Engineer: The target is the bacterial protein ElaA: MSRIQWLCLPFNQLTTLQLYQLLKLRVDVFVVEQNCPYPELDNKDIQDDVYHLLGYSKQDLVACARLLPVGISYSEVSIGRIATSEMARGNGLGNNLLSEALTQTQSLWPDQSITIGAQQHLFRFYQAHGFEQISEMYLEDGIPHIDMTLIK

The starting design is a 93-residue minibinder: MDEFKEFFSSLSPEERKELYSILFDETVEYYRYFYEKDDSSTFTLEALEKYEHTEEEAILFEKLLRTRKIFEKLNDFLFDNYPDKIDEFFEEV

The predicted pose of the binder on its target:
């Protein structure tokens, strides 16, 4: 696995190619792989102070996350759209992605708690990064979720 | 000796992912059945347990509970035994 090169950019600084690769990765994961037809583009991508984390292996986008300021999805800062490319999975990419997303989020909004809407089966993954469950299970598009927070 | 760990280790990465995906997808399909009927963003397993089920729905709910338990055991097994390969099984993290 090549070393991952990370970019953290607001919407208006994405090139058209970067935007296409980002949206393709998200659709491939959240719609195609998860067999979940839903409007994946939710208009949060273009809002002020929303950032897109892109992880490249050479020219291939293999990892992404969306970093949201307070008030966009939660009253806290949040991270969403956390995905890895199927061909690049393994070798700790998911852990590196979350670690980088946390680093970038803390740089953008220091001293803020971070909240995520996590798929329930990933509880132990997020718990290993310091997140704590703060809600009961709920369904989103039929998939079990829990809200989890990393308190600063 | 854990015979399941030996069996699981004998599978290819693709076979391991397929096993995980089959159980996950089965669990989600049962949840989607009930989710589409209730149309609630606050729909929880606890609330679903208290829901008044028809005879057919009771059968599906029992299948959900069994499939969920099996999936949760597999999921815990992966976290317990393959911490270095966890992201191999998850399309989102």
């Amino acid at each position: 696995m090549s070393r991952i090169q990370w970019l953290c950019l607001p919407f208006n600084q994405l090139t058209t190619l970067q935007l296409y690769q980002l949206l393709k990765l998200r659709v491939d994961v959240f719609v195609v792989e998860q067999n979940c037809p839903y409007p994946e583009l939710d208009n949060k991508d273009i809002q002020d102070d929303v950032y897109h984390l892109l992880g490249y292996s050479k020219q291939d986008l293999v990892a992404c996350a969306r970093l949201l300021p307070v008030g966009i999805s939660y009253s806290e800062v949040s991270i969403g759209r956390i995905a890895t490319s199927e061909m690049a999975r393994g070798n700790g990419l998911g852990n590196n992605l979350l670690s980088e997303a946390l680093t970038q989020t803390q740089s953008l909004w220091p001293d803020q708690s971070i909240t995520i809407g996590a798929q329930q089966h990933l509880f132990r993954f997020y718990q290993a990064h310091g997140f704590e469950q703060i809600s009961e299970m709920y369904l989103e598009d039929g998939i079990p979720h829990i809200d989890m927070t990393l308190i600063k | 000796m854990d015979e399941f760990k030996e069996f699981f280790s004998s599978l290819s990465p693709e076979e391991r992912k397929e096993l995980y995906s089959i159980l996950f997808d089965e669990t989600v399909e049962y949840y989607r059945y009930f989710y589409e009927k209730d149309d609630s963003s606050t729909f929880t397993l606890e609330a679903l347990e208290k829901y008044e089920h028809t005879e057919e729905e009771a059968i599906l709910f029992e299948k959900l509970l069994r499939t969920r338990k099996i999936f949760e055991k597999l999921n815990d097994f992966l976290f317990d035994n393959y911490p270095d390969k966890i992201d191999e099984f998850f399309e989102e993290v």

Where does it sit?

Analyst: Binder helices 2 and 4 lie against target H121, R124 and the stretch from M137 to P144. The binder's tail reaches the target strand carrying I82 and T84. Every structure and outcome here is computed, with nothing measured at the bench. Each candidate is compared with the parent, the best design so far.

Engineer: Rate F43->Y, D80->E and F90->W as replacements in the binder.

Analyst: Harmful to predicted binding, most likely. In helix 4, D80 forms a salt bridge with target R124, which the longer glutamate only grazes. In the loops, Y43 loses a backbone hydrogen bond to target L139, and W90 trades packing on target H121 for F125. Any of these could contribute.

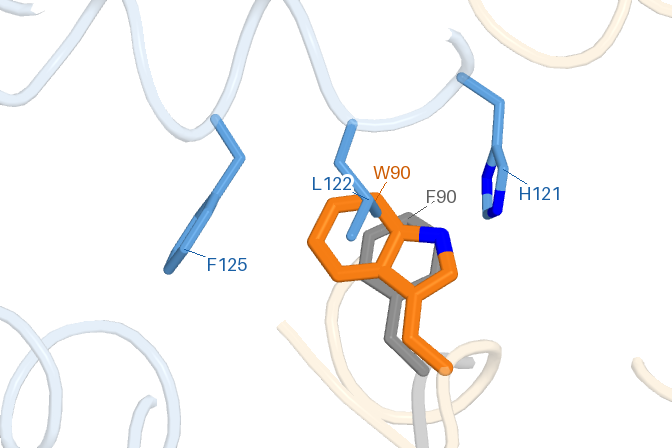
F90->W near target H121, L122 and F125, with the old side chain gray, the new one orange and target residues blue. These views use one predicted model apiece and draw its polar contacts as dashes; the text follows the consensus of the predictions, so the two can differ.

Engineer: Should I expect F79->R, D80->F and E92->K to leave binding intact, or change it?

Analyst: Expect a large change for the worse. The candidate has no reliable placement. In the parent, F79 rests against target R124 and F125, and E92 hydrogen-bonds to target Q34 and Q119. Adding a positive charge beside that arginine while removing its partner, binder D80, plausibly hurts, though the lysine may too.

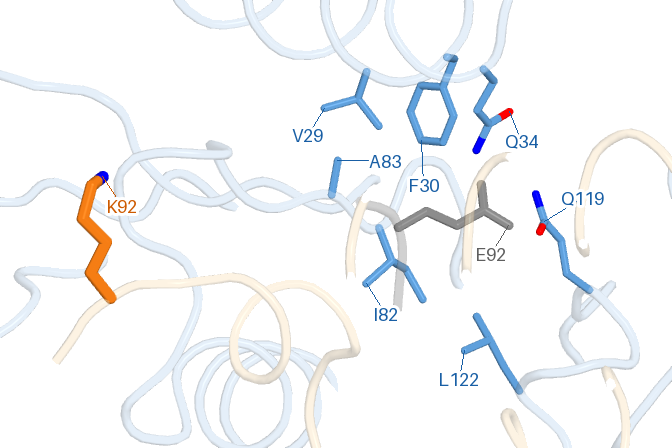
E92->K laid onto the parent's pose, near target F30, Q34 and Q119.

Engineer: Frankly, are Y35->R, E88->D and V93->K bad news for binding?

Analyst: Yes, predicted binding suffers badly, and no dependable pose emerges. The parent's Y35 lies against target L139, D141 and G142, while its E88 hardly participates. Its last residue, V93, nestles among target I82, G94 and F125, a nonpolar setting that probably suits lysine poorly.

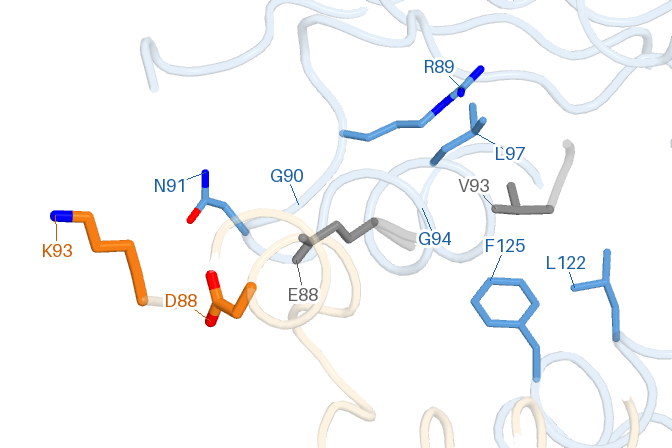
V93->K and E88->D laid onto the parent's pose, near target G90, G94 and F125.

Engineer: How do you rate Y31->F, F43->A and D84->T?

Analyst: Very harmful, by the prediction, which cannot place the binder with confidence. The parent's Y31 covers target M137, L139 and P144, and its F43 also leans on L139. Binder D84 has no lasting contact. Taking a hydroxyl and a whole ring away from that patch may explain the loss.

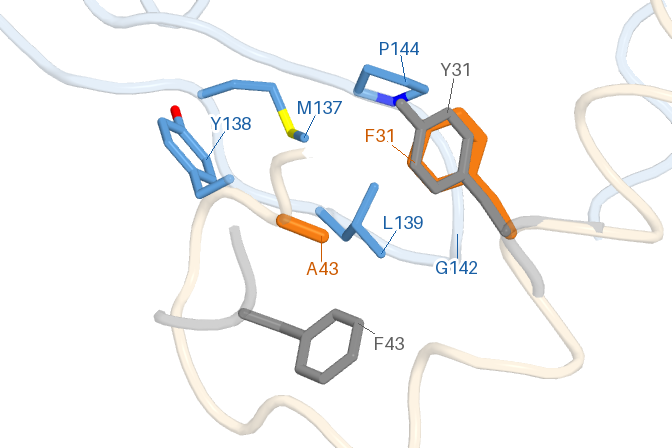
Y31->F and F43->A laid onto the parent's pose, near target M137, L139 and P144.

Engineer: Would F43->L, F90->M and V93->I preserve binding or alter it?

Analyst: They leave predicted binding about intact, so the parent stays. All three keep their packing: L43 on target L139, M90 on target H121 and L122, and I93 on target I82, G94 and F125. Some hydrogen bonds disappear, including those from binder R32, while binder P83 and D84 gain others. These loop positions seem to accept some hydrophobic exchanges.

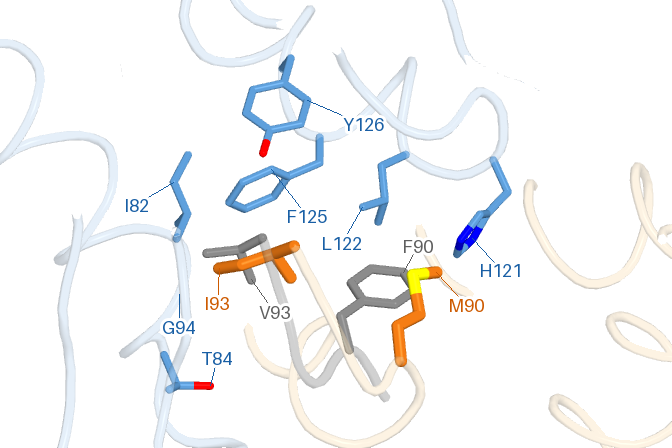
V93->I and F90->M near target I82, H121, L122 and F125.

Engineer: Do F79->M and V93->L spell trouble?

Analyst: Yes, computed binding falls sharply, with no trustworthy pose. Methionine removes the ring lying against target R124 and F125. Leucine branches farther from the backbone than valine or isoleucine and may fit poorly beside target I82. Both remain hydrophobic, so shape probably matters at one position or both.

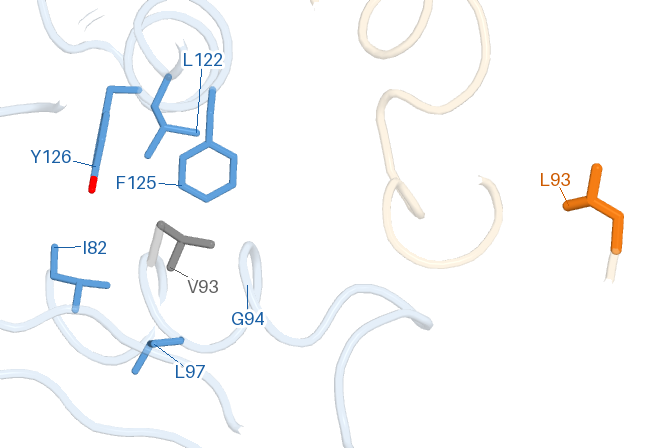
V93->L laid onto the parent's pose, near target I82, F125 and Y126.

Engineer: Rate F24->T, V28->I and D80->Y.

Analyst: Most likely very harmful to modelled binding. The placement is uncertain, so only the parent offers clues. There, helix 2 sets F24 against target H121 and V28 against target I143. The candidate shrinks the first, enlarges the second and removes an acid paired with target R124, and those effects cannot be separated.

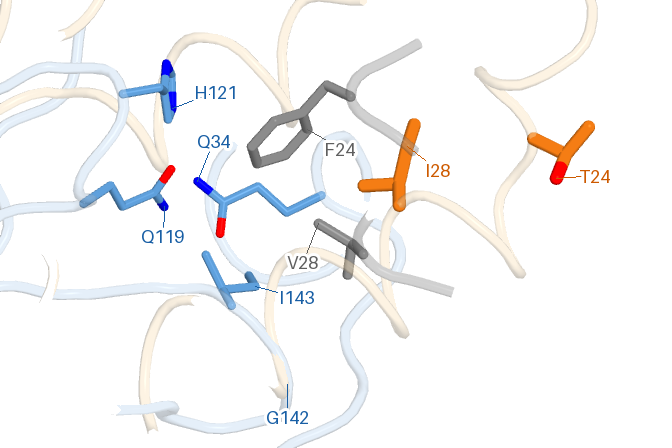
F24->T and V28->I laid onto the parent's pose, near target H121, G142 and I143.

Engineer: Should I expect binding to hold or shift with Y20->L and R32->I?

Analyst: Expect it to shift, much for the worse, without a settled pose. In the parent's helix 2, Y20 hydrogen-bonds to target H121, and R32 to the backbone of target N35 and D141. Neither new side chain can make such bonds, and their shorter reach may cost packing too.

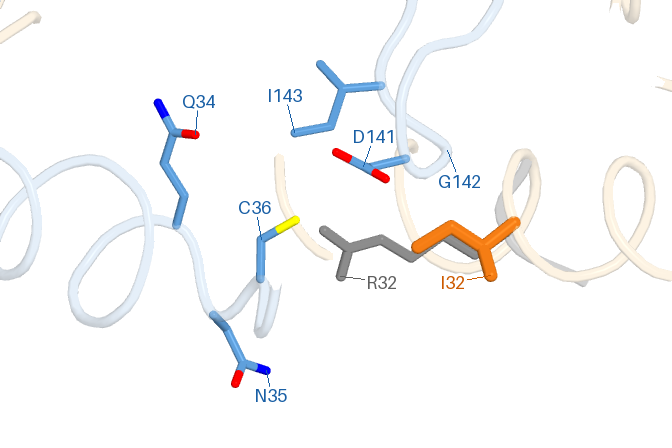
R32->I laid onto the parent's pose, near target N35, D141 and G142.

Engineer: Are F24->S, Y35->R and E88->T bad news?

Analyst: Yes, predicted binding suffers greatly. S24 loses hold of target H121, and R35 leaves the target's L139 to G142 stretch despite the opposite charge on D141. T88 settles against target G90, but neighboring binder D87 loses part of its grip. The lost aromatic packing is a plausible cause.

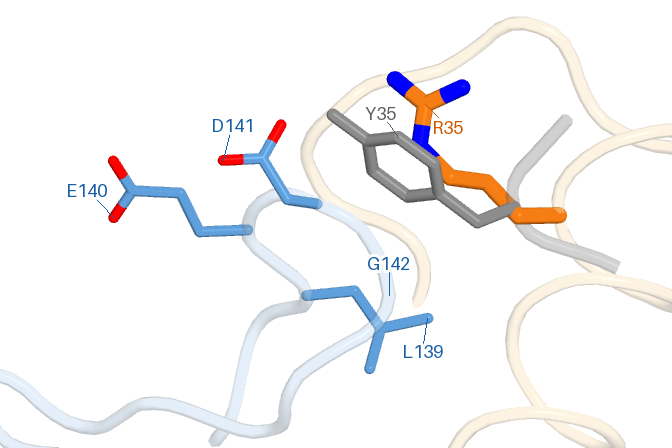
Y35->R near target L139, E140, D141 and G142.

Engineer: What is your rating for Y20->F and S41->Y?

Analyst: Neutral for predicted binding, most likely, and neither is kept. Lacking the hydroxyl, F20 no longer engages target H121. Loop residue S41 only brushes target L139, and tyrosine finds no stable partner there. The hydrogen bond from binder Y20 therefore looks dispensable in this setting.

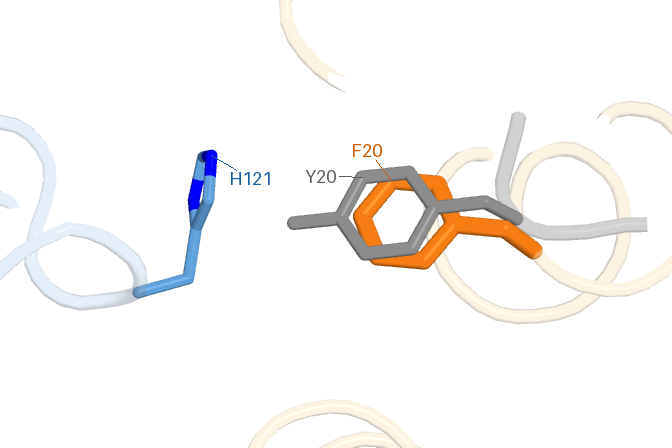
Y20->F near target H121.

Engineer: Do N75->Y and E91->D leave binding as it is, or change it?

Analyst: The predicted change is far for the worse, and the binder's position becomes unclear. The parent's N75, in helix 4, hydrogen-bonds to the backbone of target H121, where tyrosine may be too bulky. Its E91 pairs backbones with target T84 but sits near the like charge of target E33. Aspartate keeps that charge on a shorter arm.

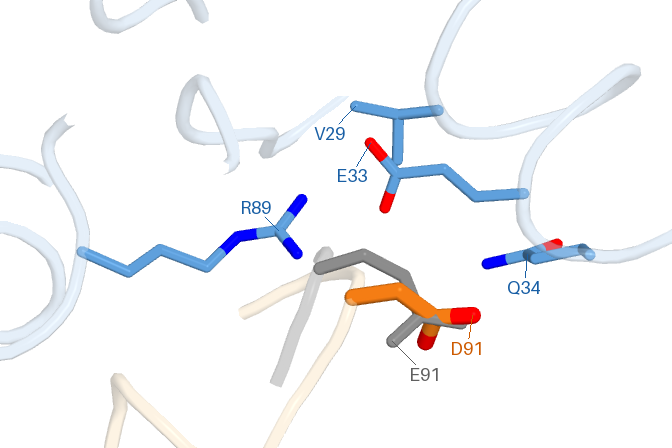
E91->D near target V29, E33, Q34 and R89.

Engineer: Plainly, are Y35->E and E92->N bad news?

Analyst: No, good news: predicted binding rises, and this candidate becomes the parent. E35 still lies against target L139 and adds hydrogen bonds to the backbone of target D141 and G142, which may outweigh repulsion from that aspartate. N92 keeps glutamate's contacts with target F30 and Q34, and its hydrogen bond to Q119, without the charge. Binder E91 loses its backbone bond to target T84. Either replacement could supply the gain.

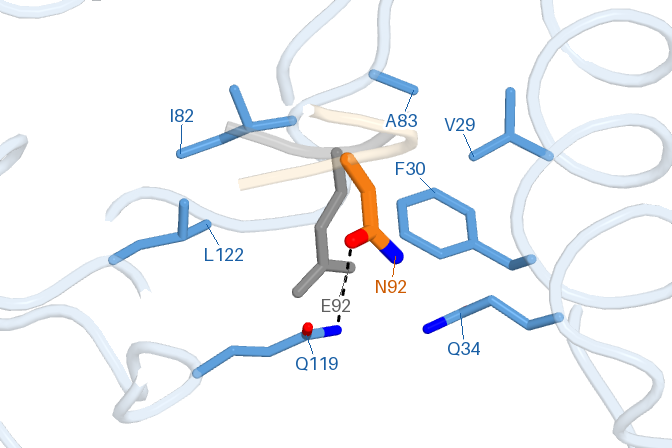
E92->N near target F30, Q34 and Q119.

Engineer: Rate V28->I and D87->I on that parent.

Analyst: Harmful, the prediction suggests. I28 touches target G142 and I143 just as valine does. In the tail, D87 hydrogen-bonds to the backbone of target G92, L93 and G94, at the start of a helix, where exposed amides typically welcome a carboxylate. I87 gives this up for contact with target F125, which seems the likelier cost.

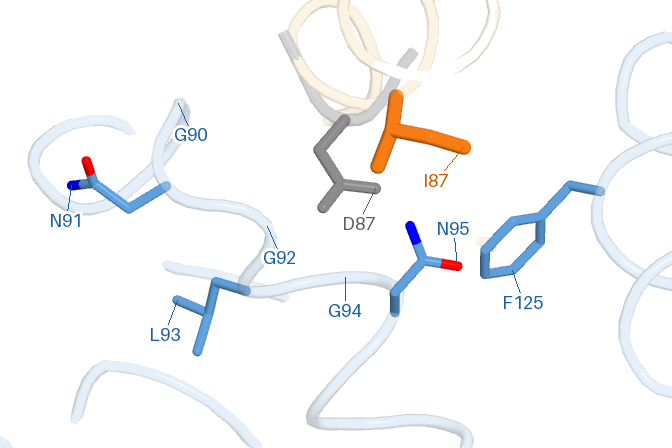
D87->I near target G92, L93, G94 and F125.

Engineer: Should I expect F24->W, R32->K and N75->S to maintain binding or change it?

Analyst: Expect it to worsen greatly. K32 keeps the charge but loses arginine's salt bridge and backbone hydrogen bond with target D141. S75 scarcely reaches target H121, whose backbone the asparagine bonds to. W24 stays on target H121 and adds P144, so its wider contact does not rescue the set.

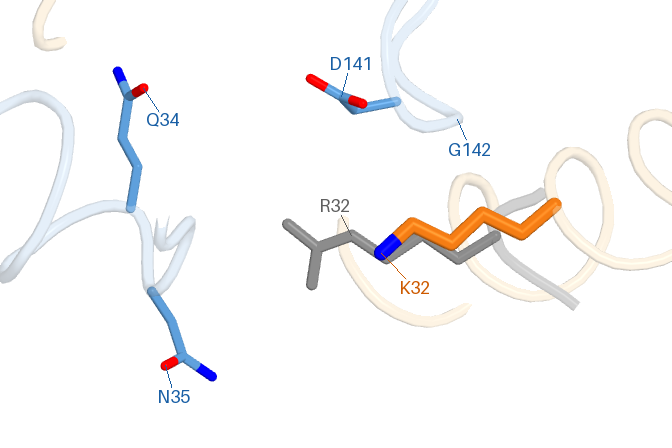
R32->K near target N35, D141 and G142.

Engineer: Is the combination of L45->Q, E91->G and V93->I bad for binding?

Analyst: No, predicted binding improves, and all three carry forward. G91 gives up contact with target R89 and restores the backbone bond to target T84, perhaps helped by flexibility and by shedding a charge near target E33. I93 keeps valine's contacts and adds packing against target G94 and Y126. Q45, in helix 3, lets go of target M137. Since V93->I also appears in a neutral candidate, it cannot take sole credit.

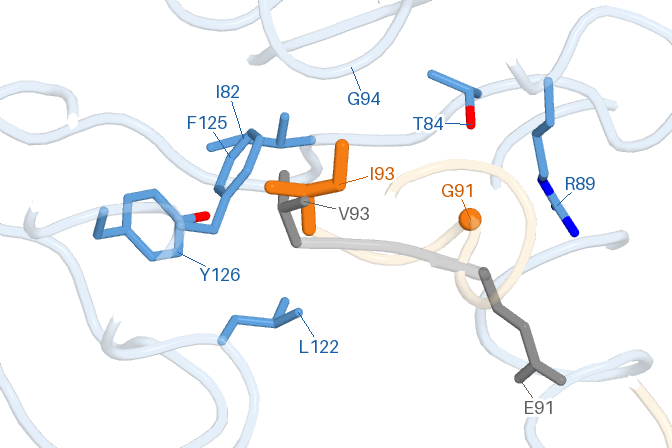
V93->I and E91->G near target I82, T84, R89 and Y126.

Engineer: How would you rate F24->I and S40->F?

Analyst: Harmful to computed binding, most likely. I24 loses the ring's contact with target H121, and binder Y20 loses its hydrogen bond to the same histidine. Binder loop position 40 makes no consistent contact either way, so position 24 is the stronger suspect.

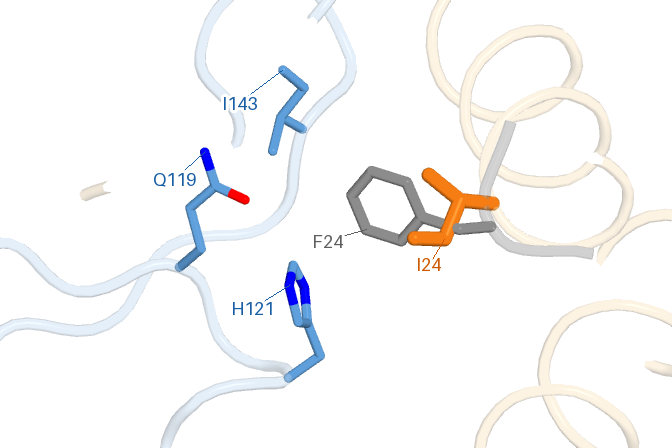
F24->I near target Q119, H121 and I143.

Engineer: Which design is best overall?

Analyst: The one carrying Y35->E, L45->Q, E91->G, E92->N and V93->I. It is predicted to bind far better than the start, with a confidently modelled interface. Its sequence is: MDEFKEFFSSLSPEERKELYSILFDETVEYYRYFEEKDDSSTFTQEALEKYEHTEEEAILFEKLLRTRKIFEKLNDFLFDNYPDKIDEFFGNI

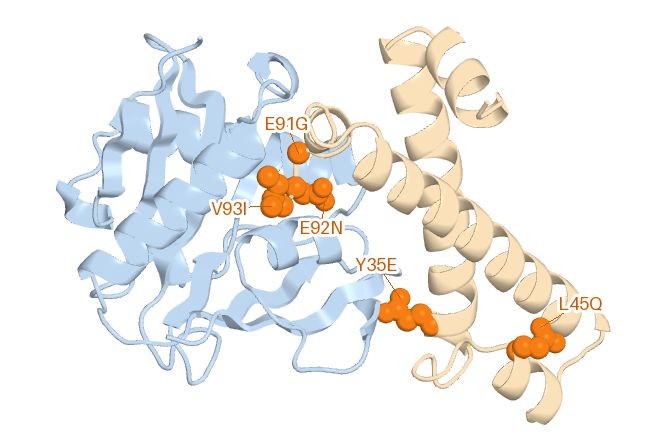
The whole final complex, with the target pale blue, the binder pale orange and side chains that differ from the start as orange spheres.

Engineer: So what does this target want from a binder?

Analyst: The replacements come in groups, so preferences at single positions are inferences. Around target H121, R124 and F125, the predictions favor phenylalanine at binder positions 24, 71 and 79, asparagine at 75 to bond the backbone, and aspartates at 76 and 80 for salt bridges. Along target M137 to P144, they favor packing from binder V28, Y31 and a sizeable hydrophobic residue at 43, with binder R32 pairing with target D141 and binder E35 bonding to the nearby backbone.

In the binder's tail, they favor aspartate at 87 for the target's helix start, a hydrophobic residue at 90, glycine at 91, a neutral amide at 92 and a beta-branched hydrophobic residue at 93. They disfavor candidates that replace binder F24, R32, N75, F79, D80 or D87, put leucine at 93, or bring positive charge to 35, 92 or 93.